The surface this nanobody covers on its target, a c-type cytochrome from Cystobacterineae, is a short stretch of helix carrying both positive and negative charge, surrounded by loops rich in proline, glycine and acidic residues. Every structure and change in binding described here is a computer prediction, not a measurement.

The target sequence is: MSRLLRWTAVLSCSAALALVGCGDDDDDGPGDGNEVACPPAGTALTEQNFGRPFLDAYCTRCHASTRTGAARNGAPPGLDWDQLAVVRANAARINEAAGAQADGSVNQEMPPNDPRPMDAERRNLAEWLACGAP

The starting nanobody is: QVQLVESGGGLVQPGGSLRLSCAASGFSISDFWMTWVRQAPGKGPEWIADISRRGSSFRDDSTKGRFTISRDNAKNTLYLQMTSLKPEDTALYYCTARGYDESRGLYGLHYRGPGTQVTVSS

In silico complex, binder last:
């Protein structure tokens, strides 16, 4: 007669460390193959000939460092497209809101009011951003 | 009646975790760009994370790796999963929704909740 009940609860140790945040260049969802890539030859679009006119026509009426409080019309703080360095740091977000996809379909969540870009302008935005917003 | 209502805040010790919820009524979040913003006493508002209609998410660098935004369109609810909380995360956290409905001629739609307080303190 021997009763030794030993419960060795060995617990799960499968906490796969999420390596997703370490040195990852893509914080967005994984590419679904529909992201615009910079053409191998680069782009003729520049801040001067396209980017600044586009952003000032459609975006900086809300997304500007010079606007505070209600004057931002709900644009989140720090998302200031009047600053090129901020635009470059947020290229994926800007394209997701207002640009285009590789199949030519456009992303129209922004701006929420008129005036709004034509589809061709949104495709140019996607290319300009994909090439590093030169 | 359009409403966003945050919940899940409270007092938590440093290193702790919280999940904030932002429940919408009177509209569908599936048509909206959703955002979490925080504001500490005496400071300006600070963007934390946002998520597009298609589910692409973007996070502020200072909370990257600790905070995760998600949406459940079927429950009409936005979430912020917060881990490794620090005293400097103490703030009022609120959600916003931004969008338009061209088929109904509704433009410039912007909704904001009253917020839920998060306090990180020993």
């Amino acid at each position: 007669m021997s009763r030794l009940l030993r419960w060795t609860a060995v617990l799960s140790c499968s906490a796969a460390l999420a390596l997703v945040g370490c040195g990852d260049d893509d914080d967005d969802g994984p590419g679904d193959g529909n992201e615009v890539a910079c053409p191998p030859a680069g782009t003729a679009l520049t801040e001067q000939n396209f980017g600044r006119p586009f952003l000032d026509a459609y975006c900086t009426r809300c997304h500007a460092s010079t606007r505070t409080g209600a004057a931002r019309n709900g644009a989140p703080p720090g998302l200031d497209w009047d600053q090129l360095a901020v635009v470059r740091a947020n290229a994926a977000r800007i394209n997701e809101a207002a640009g285009a996809q590789a199949d030519g379909s456009v992303n129209q969540e922004m701006p929420p009011n008129d005036p709004r870009p034509m589809d061709a302008e949104r495709r140019n935005l996607a290319e300009w951003l994909a090439c590093g917003a030169p | 009646q359009v409403q966003l209502v945050e919940s899940g805040g409270g007092l938590v010790q440093p290193g702790g975790s919280l999940r904030l919820s932002c429940a919408a009524s009177g509209f569908s979040i599936s048509d909206f760009w959703m955002t979490w913003v925080r504001q500490a006493p005496g400071k300006g508002p600070e963007w934390i994370a946002d998520i597009s209609r298609r589910g692409s998410s973007f996070r502020d660098d200072s909370t990257k790796g600790r905070f995760t935004i998600s949406r459940d369109n079927a429950k009409n609810t936005l979430y912020l999963q917060m881990t490794s909380l620090k005293p400097e995360d103490t703030a009022l956290y609120y959600c916003t929704a931004r969008g338009y409905d061209e088929s109904r001629g509704l433009y410039g739609l912007h909704y904001r909740g009253p917020g839920t307080q998060v306090t990180v303190s020993s």

Residues are numbered sequentially along each chain, without an antibody scheme. Each round compares one replacement in the binder with the parent sequence, meaning the best design so far.

Does Asp50Thr favour binding or disfavour it? The prediction strongly disfavours it. In the parent, Asp50 of CDR2 forms a salt bridge with Arg93 on the target's helix, whereas the variant cannot be placed reliably. Threonine has no charge to offer that arginine, which may explain the loss.

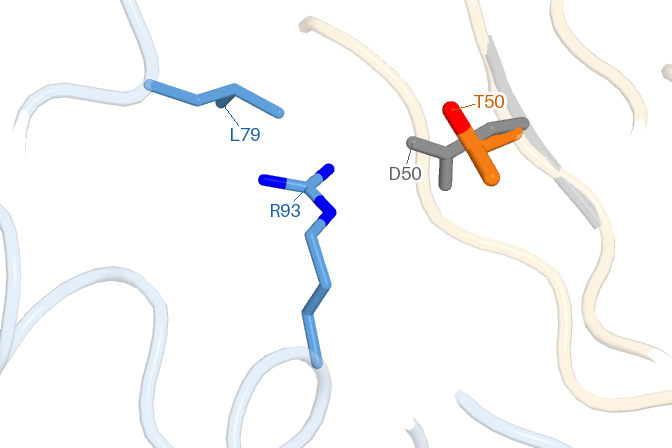
Asp50Thr is laid onto the parent's pose near target Leu79 and Arg93, with the old side chain gray, the new one orange and target residues blue. Throughout, dashed lines are the polar contacts of just the one model drawn; the text counts only contacts that most of the models share.

If Ser52Arg were made, would binding suffer? Yes, predicted binding suffers greatly. Ser52 in CDR2 sits against the target's Glu96 and hydrogen-bonds to it. Arginine might seem a natural partner for glutamate, but no convincing complex emerges, suggesting that there is room here only for a small side chain.

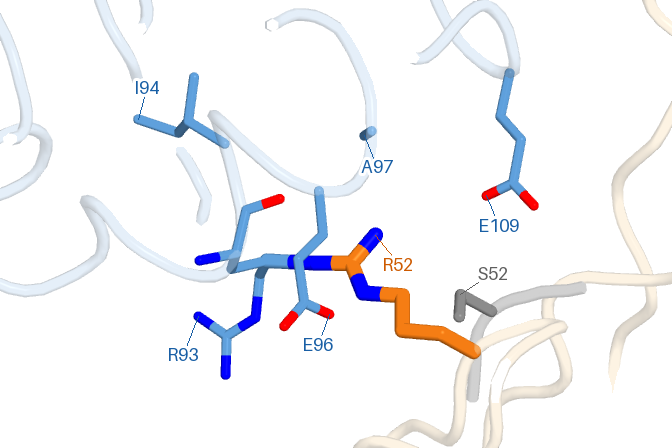
Ser52Arg is shown with target Arg93, Glu96, Ala97 and Glu109.

Does Arg54Glu impair binding? Yes, modelled binding is severely impaired. Arg54 in CDR2 makes a salt bridge to target Glu96 and a hydrogen bond to target Gln101. The variant's position is uncertain, but reversing the charge would presumably turn attraction to Glu96 into repulsion.

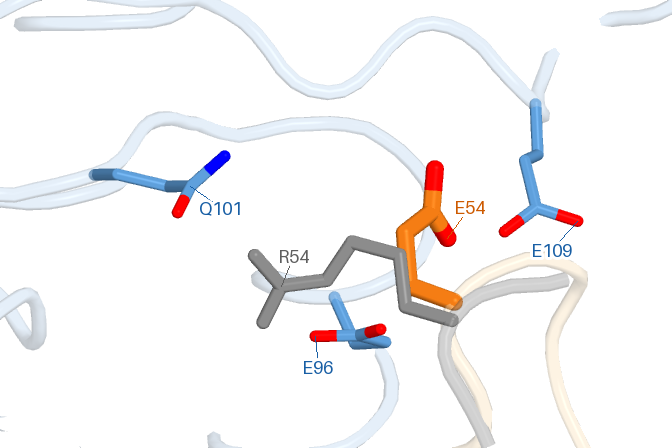
Arg54Glu is overlaid on the parent's pose beside target Glu96, Gln101 and Glu109.

Does Gly108Met raise, lower or preserve binding? It lowers predicted binding. The binder's Gly108, in CDR3, shares a backbone hydrogen bond with target Pro112, and the methionine variant has no dependable placement. A side chain may crowd this close approach or restrict a bend that glycine allows.

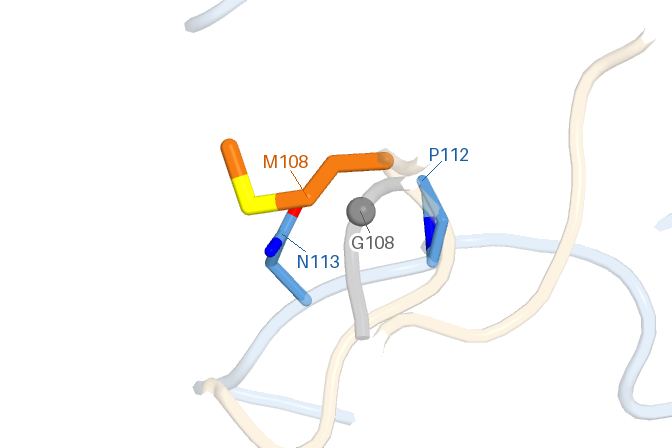
Gly108Met is overlaid on the parent's pose beside target Pro112 and Asn113.

What would you expect Arg54Thr to do to binding strength, if anything? The prediction is that it weakens it, though less than glutamate does. Again no trustworthy arrangement is found. Threonine avoids repelling target Glu96 but cannot replace the salt bridge, and is probably too short to reach target Gln101, so the arginine seems useful in itself.

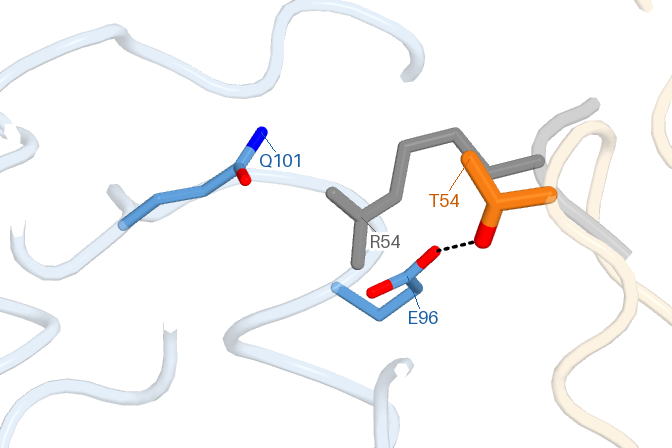
Arg54Thr appears with target Glu96 and Gln101.

Does the Phe58His variant gain or lose affinity compared with the parent sequence? It loses a great deal of computed affinity. Phe58 in CDR2 rests against the target's Asp28, Ala92, Arg93 and Glu96, while the histidine variant finds no clear way to sit. A smaller, more polar ring probably covers the alanine and the carbon stems of those charged residues less well.

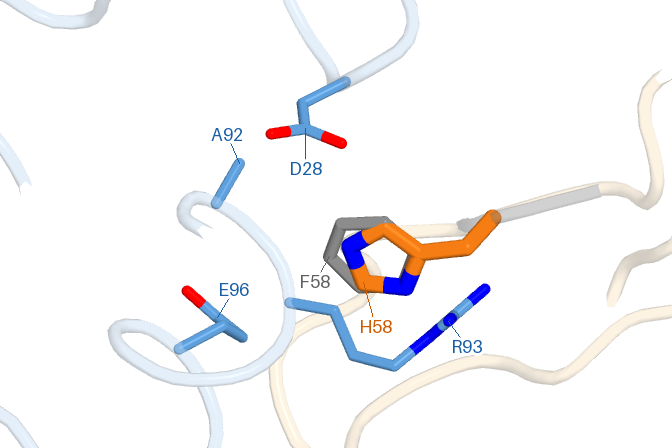
Phe58His is set on the parent's pose among target Asp28, Ala92, Arg93 and Glu96.

Is Tyr100Gly favourable or unfavourable for binding? It is predicted to be favourable, and it enters the parent sequence. Tyr100 in CDR3 touches target Gln108, Glu109 and Pro112 and hydrogen-bonds to the backbone of that glutamine; glycine only grazes the first two. However, the binder's Tyr107 now lies against target Pro112 and hydrogen-bonds to the backbone of Pro111 and Asn113 on either side. Removing a bulky residue apparently lets another part of the loop fit better.

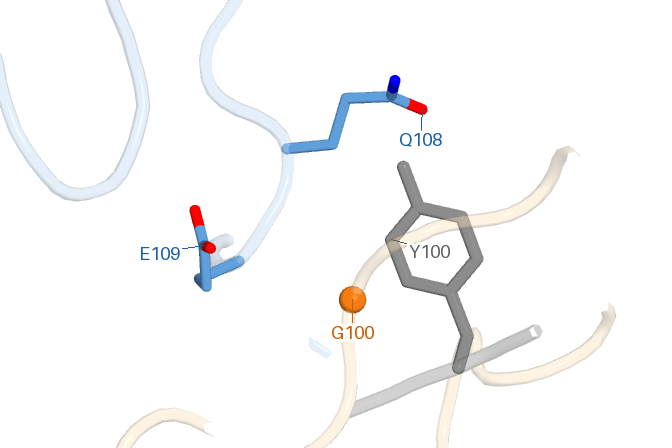
Tyr100Gly is shown near target Gln108 and Glu109, with the old binder laid onto the new pose.

Would binding suffer with Arg98Thr? Yes, the model says it would. Arg98 in CDR3 contacts target Met110, whereas threonine contacts target Gly74 and the binder shifts. Binder Val37 and His110 pick up contacts with target Pro77 and Gly74 respectively, but binder Tyr107 loses its new hydrogen bonds. A longer reach at position 98 may help hold the loop in place.

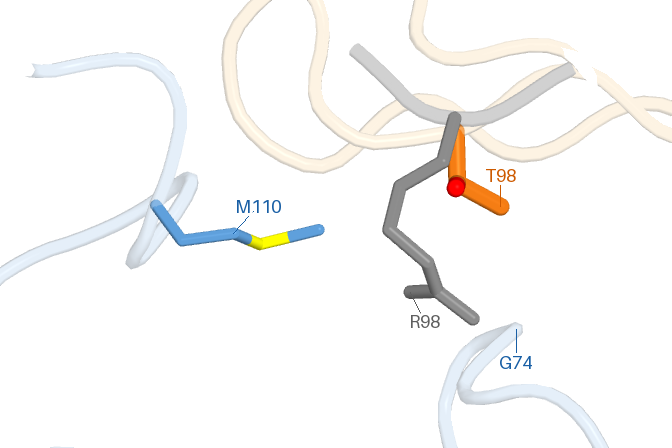
Arg98Thr is shown near target Gly74 and Met110, with the old binder laid onto the new pose.

Is binding impaired by Ser57Pro? Yes, sharply, according to the prediction. Ser57 in CDR2 has no lasting contact with the target, and proline adds one with target Asp27. Yet the binder moves: its Arg98 trades target Met110 for Gly74 and Pro76, its Trp47 leaves target Pro76, and its Glu102 loses a salt bridge to target Arg116. Proline's rigid backbone plausibly disturbs the seating of the whole domain.

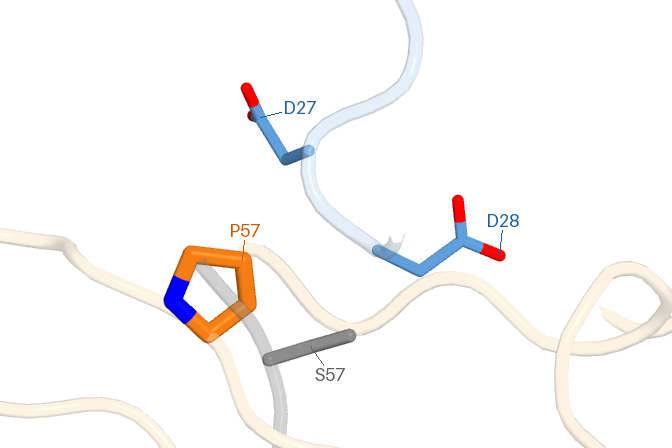
Ser57Pro appears beside target Asp27 and Asp28.

Is binding raised, lowered or preserved by Gly100Asp? Computed binding is much lower. Glycine only brushes target Gln108 and Glu109, and with aspartate the complex is no longer well defined. The replacement may crowd the loop while also bringing a negative charge close to that glutamate.

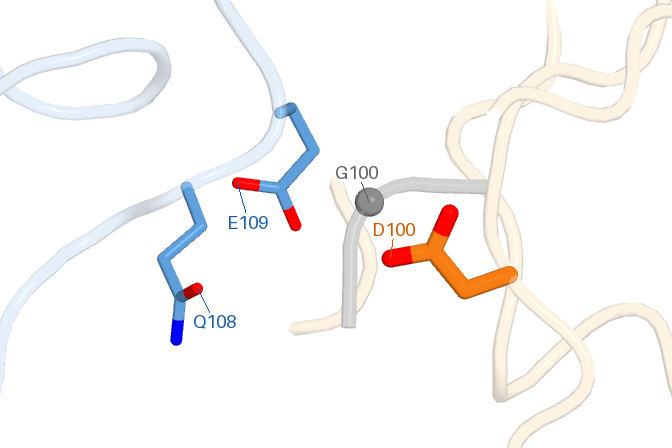
Gly100Asp is set on the parent's pose near target Gln108 and Glu109.

What effect, if any, should Tyr107Phe have on binding strength? It is expected to strengthen binding, and it joins Gly100 in the parent sequence. This CDR3 ring keeps its contacts with target Pro112, Asn113 and Arg116, while giving up target Pro111 and the hydrogen bonds to the target backbone. The contacts alone do not explain the gain, although partly burying a hydroxyl can cost more in lost hydration than its hydrogen bonds repay.

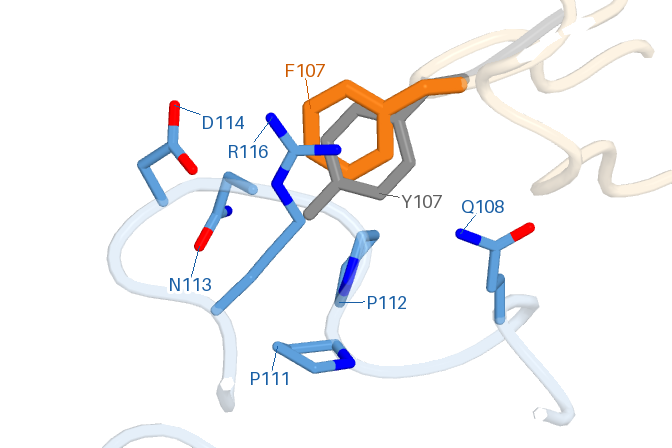
Tyr107Phe is shown with target Pro111, Pro112, Asn113 and Arg116.

Compared with the parent sequence, does Ser52Lys gain or lose affinity? It loses predicted affinity by a wide margin. Serine's snug hydrogen bond to target Glu96 gives way to a complex that cannot be modelled with confidence. As with arginine, a complementary charge apparently cannot make up for excess length.

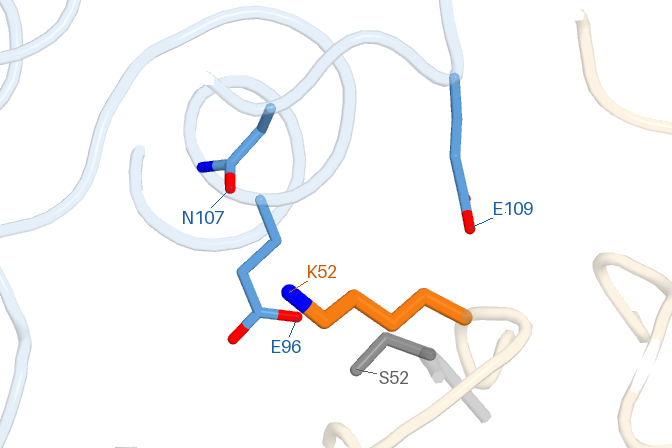
Ser52Lys appears with target Glu96, Asn107 and Glu109.

Does Gly100Arg favour or disfavour binding? It heavily disfavours modelled binding. Where glycine hardly meets the target, arginine leans on target Gln108 and hydrogen-bonds to its backbone, much as tyrosine does. The binder shifts, and although its Arg98 gains a hydrogen bond to the backbone of target Asn73, its Phe107 leaves target Pro112 and Asn113. Direct contact at position 100 again seems to come at the expense of position 107.

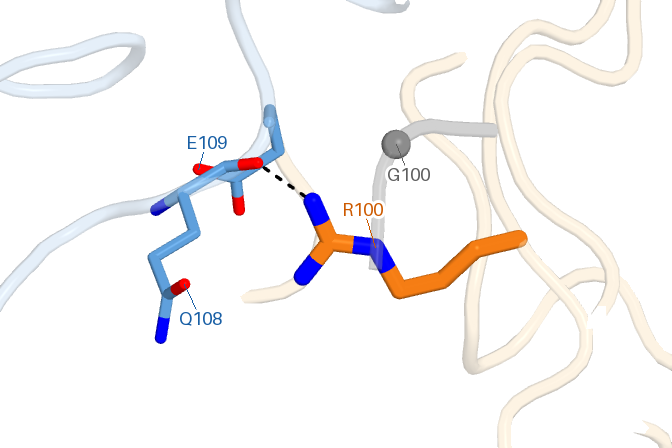
Gly100Arg is shown near target Gln108 and Glu109, with the old binder laid onto the new pose.

If Trp33Asn were introduced, would binding suffer? Yes, the predicted loss is large. Trp33 in CDR1 spans target Glu96 and Ala97 in the helix and Glu109 in the neighbouring loop. The variant has no reliable placement, and asparagine is probably too small and polar to fill that space.

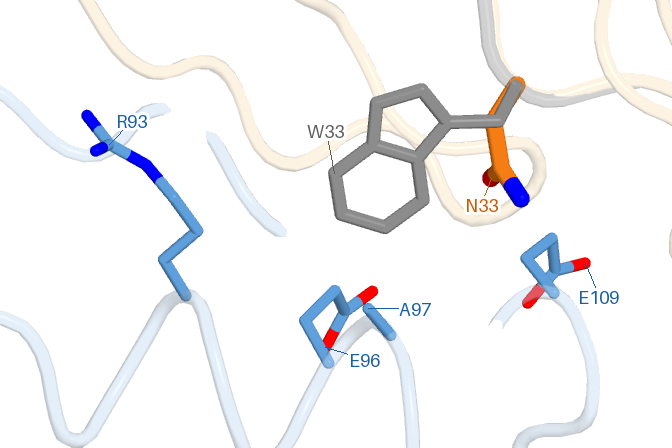
Trp33Asn is overlaid on the parent's pose among target Arg93, Glu96, Ala97 and Glu109.

Does Phe107Met impair binding? Yes, computed binding is badly impaired. Methionine keeps the ring's contact with target Pro112 but not those with Asn113 and Arg116. New contacts elsewhere, from binder Pro45 to target Pro77 and binder Arg59 to target Asp26, do not compensate. A flat ring seems to suit this loop better than a flexible hydrophobic chain.

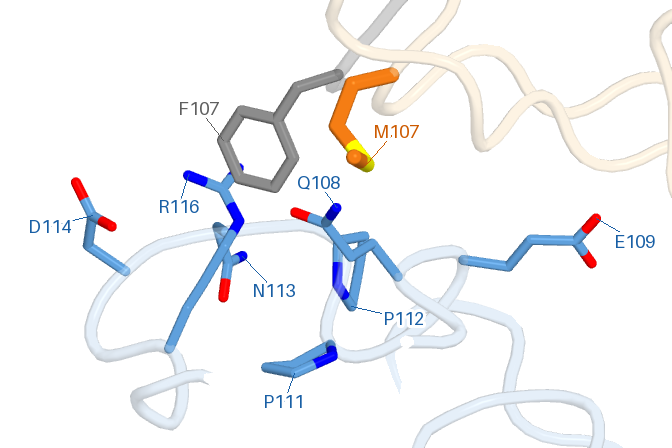
Phe107Met appears with target Pro111, Pro112, Asn113 and Arg116.

Will Arg98Tyr raise, lower or preserve binding? It raises predicted binding and is carried into the parent sequence. Tyrosine keeps arginine's contact with target Met110, extends across target Gly74, Ala75 and Pro76, and hydrogen-bonds to target Arg93. Binder Trp33 also gains a hydrogen bond to target Glu109, and framework residues Val37 and Pro45 meet target Pro77. The ring plausibly fills the space between the target's loops more completely than arginine or threonine can.

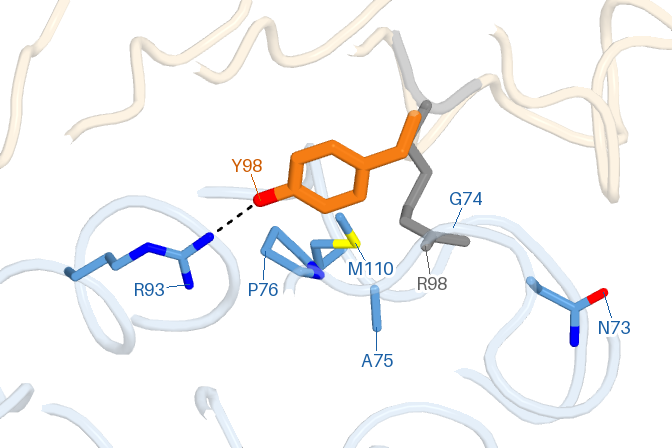
Arg98Tyr is shown among target Gly74, Ala75, Pro76, Arg93 and Met110, with the old binder laid onto the new pose.

Does the Phe58Tyr variant gain or lose affinity relative to the parent sequence? Its modelled affinity falls steeply. The ring still meets target Asp28, Gly29, Ala92 and Arg93, but now hydrogen-bonds to target Glu96 instead of resting on it. Binder Ser52 loses its close fit against that glutamate, and the backbones of binder Arg53 and Arg54 lose hydrogen bonds to target Glu109. The extra hydroxyl may upset a network that is already well satisfied.

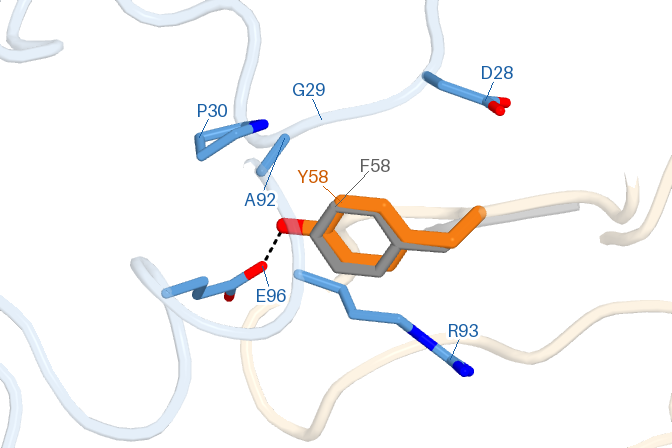
Phe58Tyr appears with target Asp28, Gly29, Ala92, Arg93 and Glu96.

What would you expect Ser52Lys to do now that the parent sequence carries Tyr98? It is again predicted to weaken binding greatly. Serine still nestles against target Glu96 and hydrogen-bonds to it, and the lysine variant still lacks a credible fit. The change in CDR3 apparently creates no extra room in CDR2.

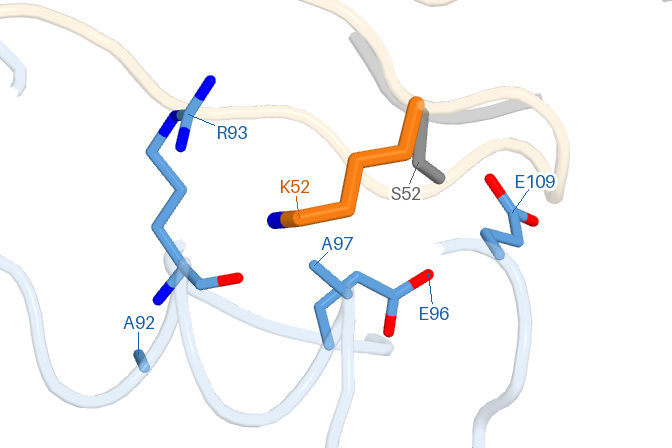
Ser52Lys is set on the parent's pose near target Arg93, Glu96, Ala97 and Glu109.

The best design in this series carries Arg98Tyr, Tyr100Gly and Tyr107Phe. Its interface is confidently modelled, and its predicted binding ranks far above that of the start.

Its sequence is: QVQLVESGGGLVQPGGSLRLSCAASGFSISDFWMTWVRQAPGKGPEWIADISRRGSSFRDDSTKGRFTISRDNAKNTLYLQMTSLKPEDTALYYCTAYGGDESRGLFGLHYRGPGTQVTVSS

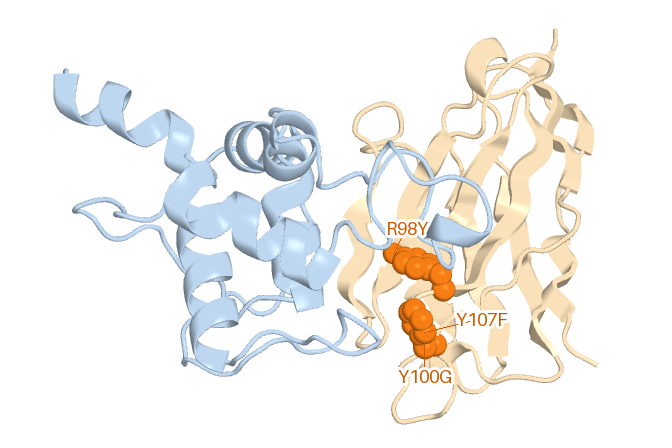
The whole final complex is shown with the target pale blue, the binder pale orange and the side chains that differ from the start as orange spheres.

The predictions favour a binder that matches the target's helix closely in both charge and size. That means an acidic Asp50 facing target Arg93, and a positive Arg54 with small, hydroxyl-bearing Ser52 and Ser56 around target Glu96, though position 56 is never varied here. Beside them, the binder's Trp33 supplies a broad aromatic surface and its Phe58 a ring without polar groups.

Against the target's loops, the predictions favour tyrosine at binder position 98 to span target Gly74 to Pro76 and Met110, phenylalanine at 107 to cover target Pro112 and Asn113, and glycine at 100, apparently to let CDR3 settle. They also favour keeping the binder's Gly108.

In the binder, they argue against long side chains at 52, removing the charge at 50 or 54, proline at 57, polar rings at 58, a short residue at 98, added bulk at 100, and losing the ring at 33 or 107. A new hydrogen bond is best judged together with whatever contacts it displaces elsewhere.